# Designing a minibinder against 7,8-dihydroneopterin aldolase

The target is bacterial 7,8-dihydroneopterin aldolase.

Target sequence: MDKIIVKGLRVFAYHGVNAEEKRDGQHFIIDLTASVDLSAACASDSIDDTVSYAKIMKTAIRVMTEQSYDLLERVAQRVAEQIFQEYPAVVELEVLLMKPEAPIQAEFEYTAVSITRKRSDFD

Starting binder sequence: SLNTEYWIAFQRLKREMRAAIPPDASEEQRKRALSEFYVRRKALVEEHRELREAAKAAGIDPDDDFR

Every structure and outcome here is a computed prediction, untested at the bench.

## The helices facing target D24 and the P100 to E109 loop

Basically, V to L at position 45 pushes predicted binding sharply downward. In the starting binder, our first incumbent, this helix 2 valine rests against target D24. With leucine, the model cannot place the binder reliably. The longer side chain may not fit, but there are no new contacts to check that against.

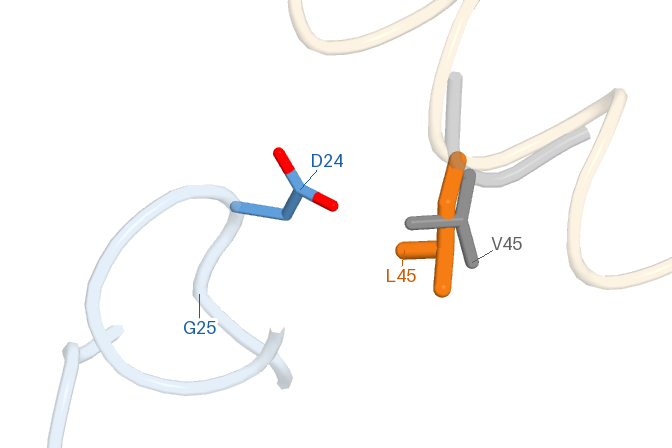
V to L at position 45 beside target D24 and G25, with the old side chain gray, the new one orange and target residues blue. These views use one predicted model apiece and draw its polar contacts as dashes; only those that persist from model to model count as bonds in the text.

Here's what R to M at position 41 does to this binder: it lowers predicted affinity. Methionine still lies against target P103 from helix 2, but cannot make arginine's hydrogen bond to the target E101 backbone. Binder Y6 also loses its hydrogen bond to that glutamate. Packing alone seems insufficient here.

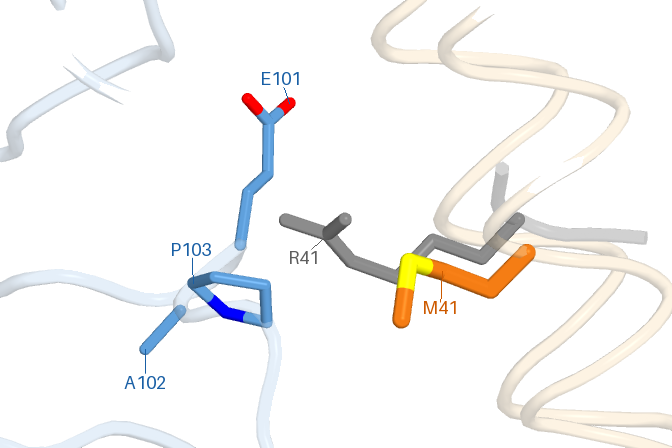
R to M at position 41, with target E101, A102 and P103.

Owing to K to Y at position 14, the modelled complex weakens. The helix 1 lysine hydrogen-bonds to the backbone of target P100 and E109, whereas tyrosine leans on target F108 and bonds to its backbone. A flexible amine probably bridges this loop better than a rigid ring.

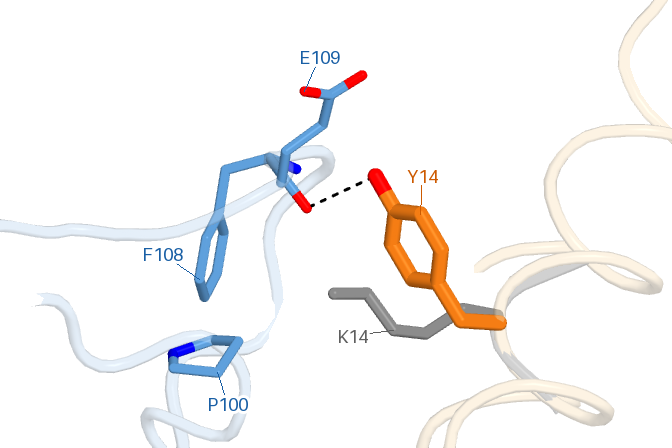
K to Y at position 14, with target P100, F108 and E109.

In the design with L to I at position 34, the predicted interaction is strengthened. Isoleucine keeps this helix 2 position against target A106 and E107 and adds Q105, while binder Y38 gains a hydrogen bond to the target P103 backbone. Branching nearer the main chain apparently suits the loop's shape. This becomes the incumbent.

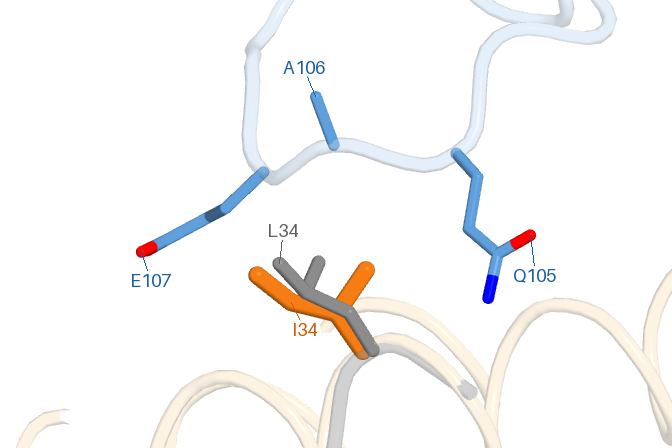
L to I at position 34, with target Q105, A106 and E107.

Basically, F to M at position 10 pushes expected binding downward. Either side chain reaches from helix 1 to target E101, so the contacts don't explain the drop. A flat ring may simply offer a firmer surface than flexible methionine.

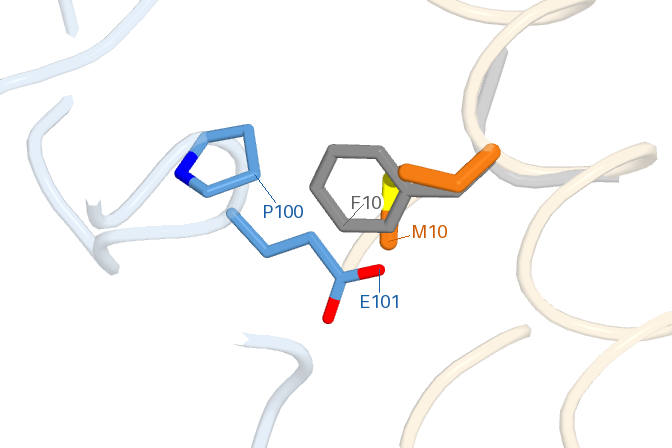
F to M at position 10, with target P100 and E101.

## Along helix 2, from target F12 to Q105

Here's what R to E at position 52 does: it lowers computed affinity. Glutamate keeps a hydrogen bond to target Y14, and binder K56 adds its own, but the packing against target F12 disappears. Covering that aromatic ring may matter more than the added bond, though the charge reversal could also contribute.

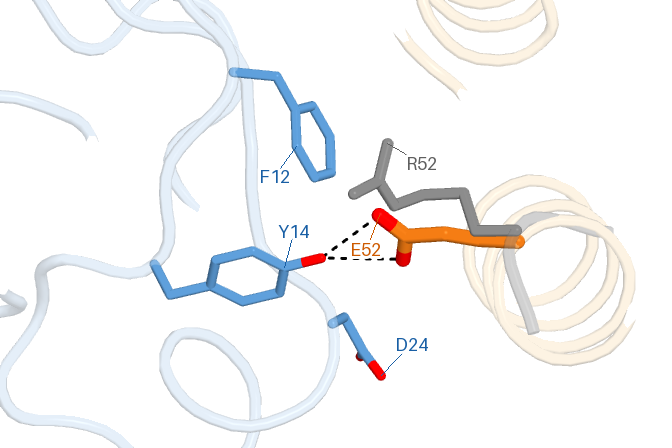
R to E at position 52, with target F12, Y14 and D24.

Owing to Y to M at position 38, the complex is predicted to strengthen. Methionine gives up tyrosine's packing and backbone hydrogen bond at target P103 but stays against I104 and Q105, and binder I21 now meets target E107. A pliable nonpolar chain may let the surfaces settle together. The new incumbent carries I34 and M38.

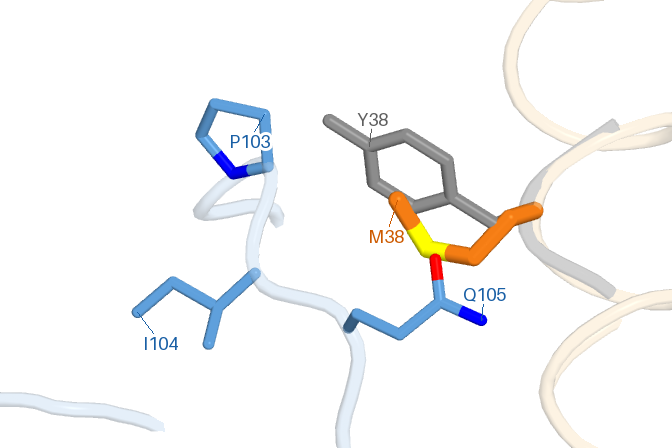
Y to M at position 38, with target P103, I104 and Q105.

In the design combining I to W at position 21, R to M at position 41, R to G at position 52 and D to Q at position 63, the predicted interaction is greatly weakened. In the incumbent, loop residues I21 and D63 touch target E107 and graze F12, respectively, while the arginines engage target E101, P103, F12 and Y14. The new design yields no trustworthy pose. M41 was already unfavorable alone, and glycine tends to destabilize helices, but the blame can't be apportioned.

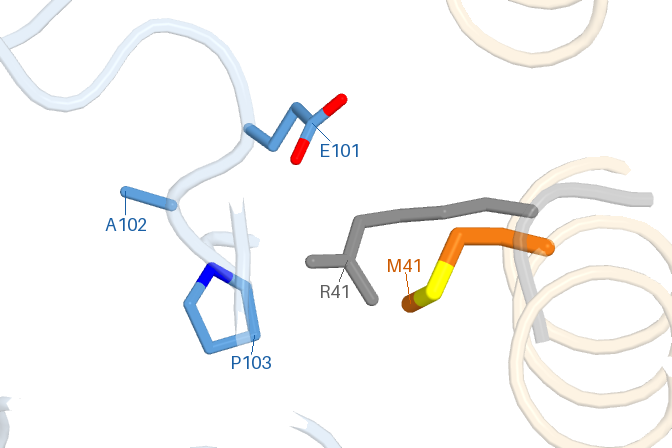
R to M at position 41 in the combined design, with target E101, A102 and P103.

Basically, H to R at position 48 pushes modelled binding far downward. Like histidine, arginine sits against target F12, and it adds hydrogen bonds to the backbone of target D24 and G25. Binder N3 and D63 gain bonds too, but binder Y6 loses its packing on target H27 and its bond to E101, and binder R49 slips off target R23. This mixed exchange doesn't readily explain so large a drop.

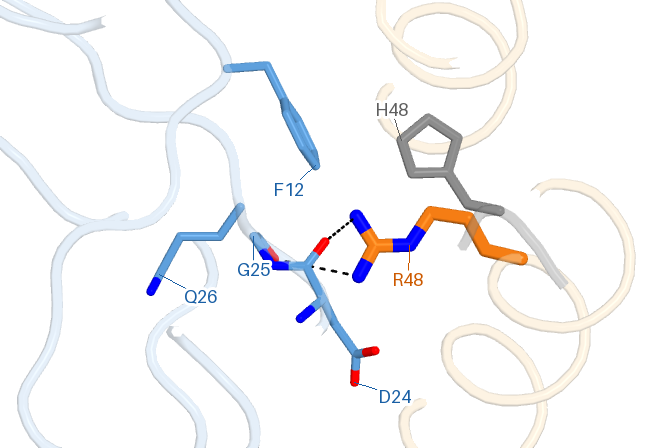
H to R at position 48, with target F12, D24, G25 and Q26.

## Around target E107 and E109

Here's what Y to H at position 6, R to P at position 18, I to L at position 34 and M to D at position 38 do together: they lower predicted affinity steeply. On helix 1, H6 only brushes target H27 and E101, where tyrosine sat firmly, and P18 forfeits the salt bridges to target E107 and E109. On helix 2, L34 retains only target A106, while D38 hydrogen-bonds to target Q105 but leaves I104. Proline inside a helix and an acid near an acidic loop are plausible culprits, though neither is isolated.

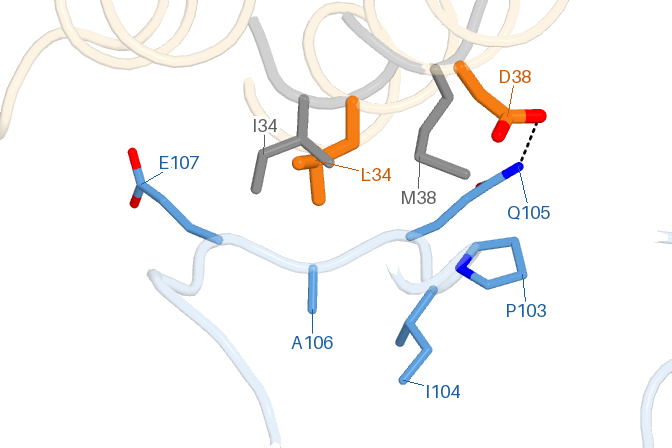
I to L at position 34 and M to D at position 38, with target P103 through E107.

Owing to K to R at position 14, the computed complex weakens. Arginine keeps the charge and the hydrogen bond to the target P100 backbone but misses the backbone of E109. Tyrosine lost that link as well, suggesting that lysine's compact tip has the geometry to span the loop.

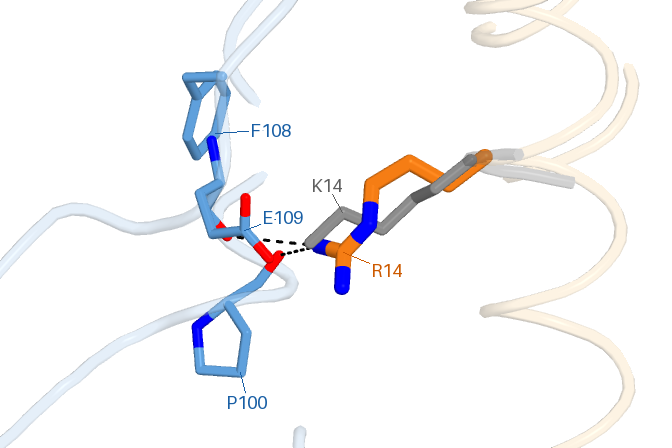
K to R at position 14, with target P100, F108 and E109.

In the design with R to S at position 18, the predicted interaction is roughly preserved. Salt bridges to target E107 and E109 give way to a hydrogen bond to E107, and binder I34 loses touch with that residue. Those bridges may be worth little, as is common for ion pairs exposed to water. The incumbent keeps R18.

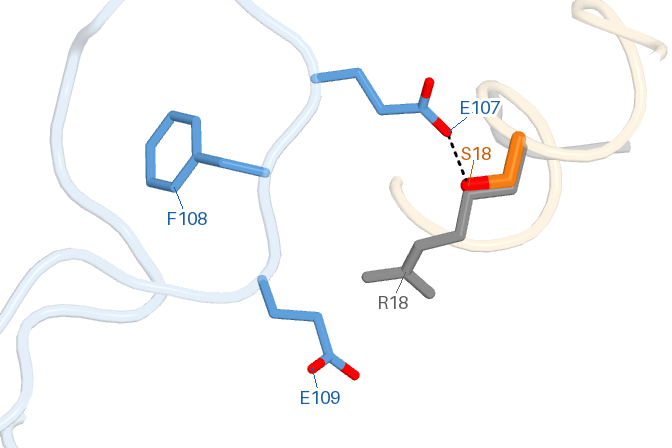
R to S at position 18, with target E107, F108 and E109.

## Around target R10, F12 and R23 to H27

Basically, E to A at position 46 leaves predicted binding about where it was. Neither residue at this helix 2 position holds a steady target contact, which probably explains the indifference. Binder R49 stops packing against target D24 at no evident cost, and the incumbent stays.

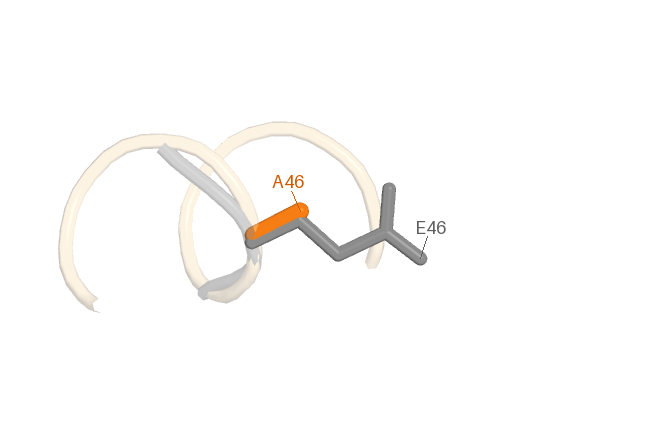
E to A at position 46, with no target residue near enough to draw.

Here's what N to Q at position 3, Y to F at position 6, F to Y at position 10 and F to Y at position 66 do together: they lower expected affinity. Binder Q3 stays on target F12 and bonds through its backbone to target H27. The new tyrosines, in helix 1 and the terminal loop, bond to the backbone of target E101 and F12, respectively. However, binder F6 lacks the hydroxyl that bonded to target E101 and leaves that residue entirely. Added hydrogen bonds may not repay the cost of displacing water, but no single substitution can be blamed.

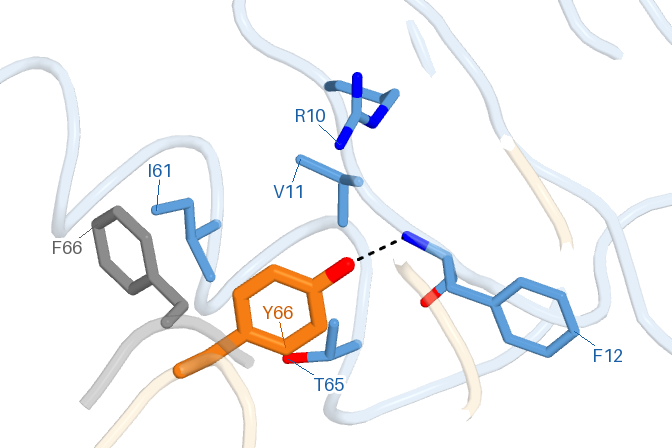
F to Y at position 66, with the old binder laid onto the new pose, near target V11, F12 and I61.

With R to Y at position 49, the modelled complex holds about as well as before. The helix 2 arginine forms a salt bridge with target D24 but sits near the like charge of target R23. Tyrosine drops both relationships while still resting on R23, and new salt bridges join binder E46 to target R23 and binder K14 to target E109. Gains and losses plausibly cancel, and the incumbent keeps R49.

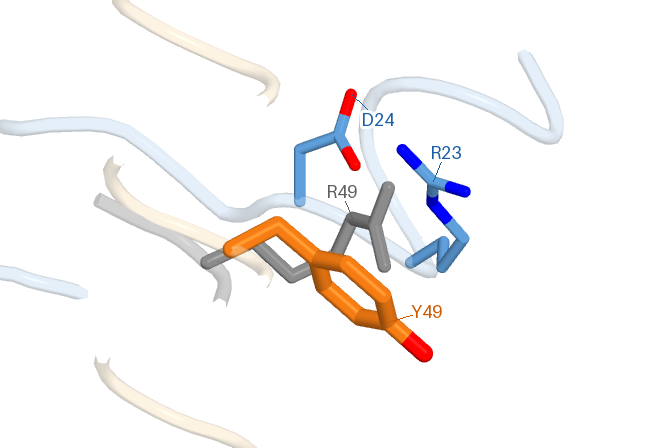
R to Y at position 49, with target R23 and D24.

In the design combining N to D at position 3, T to D at position 4, I to N at position 8 and H to R at position 48, the predicted interaction is strengthened. At the start of helix 1, N3 touched target F12 and T4 only grazed target R10. Both aspartates now form salt bridges with that arginine, and D3 also hydrogen-bonds to target H27. Binder position 8 has no steady contact before or after.

Binder R48 stays on target F12, bonds to target H27 and the G25 backbone, and pairs with target E101, while binder Y6 lets go of H27 and E101. Since R48 alone was strongly unfavorable, its companions evidently matter, perhaps by anchoring helix 1 and letting the arginine settle differently. All four substitutions are carried forward.

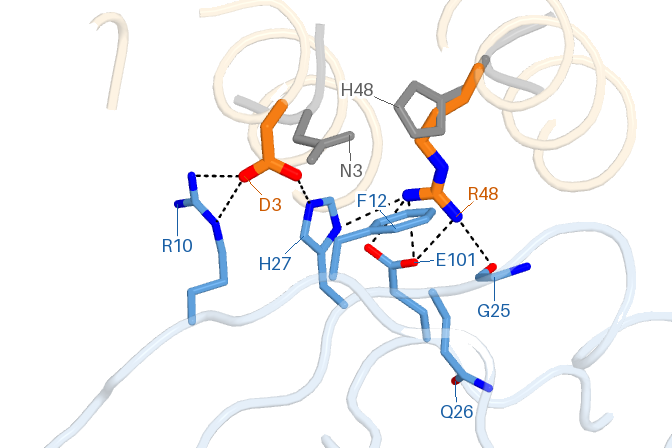
H to R at position 48 and N to D at position 3, with target R10, F12, G25, H27 and E101.

## The interface as a whole

That design is the best overall, with a confidently modelled interface and predicted binding far better than the start. It carries D3, D4, N8, I34, M38 and R48.

Final binder sequence: SLDDEYWNAFQRLKREMRAAIPPDASEEQRKRAISEFMVRRKALVEERRELREAAKAAGIDPDDDFR

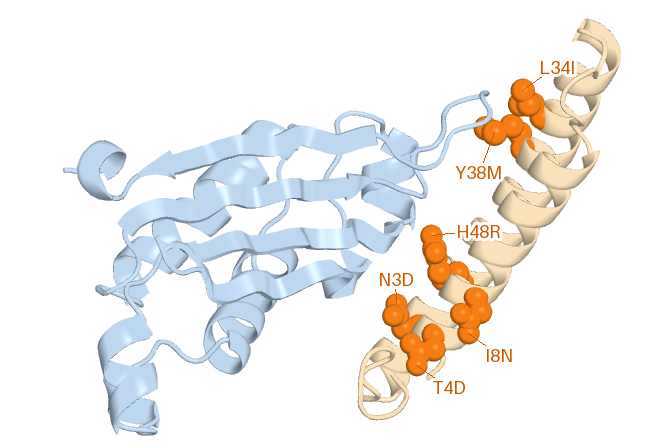
The whole final complex, with the target pale blue, the binder pale orange and side chains that differ from the start as orange spheres.

Along the target's P100 to E109 loop, the predictions favor shaped nonpolar side chains on the binder: phenylalanine at 10, isoleucine at 34 and methionine at 38. They also favor donors that reach the loop's backbone, namely lysine at 14 and arginine at 41. Elsewhere they prefer a compact valine at 45 beside target D24 and arginine at 52 over target F12. Acids at 3 and 4 facing target R10 are favored as a package with N8 and R48. Binder W7 covers target R10, H27, I29 and P100, but was never varied.

Binder positions 18, 46 and 49 tolerate the single substitutions tried. The predictions argue against leucine at 45, methionine at 10 or 41, tyrosine or arginine at 14, glutamate at 52 and arginine at 48 on its own. Proline and glycine within the helices also look risky, although each appears only alongside other substitutions.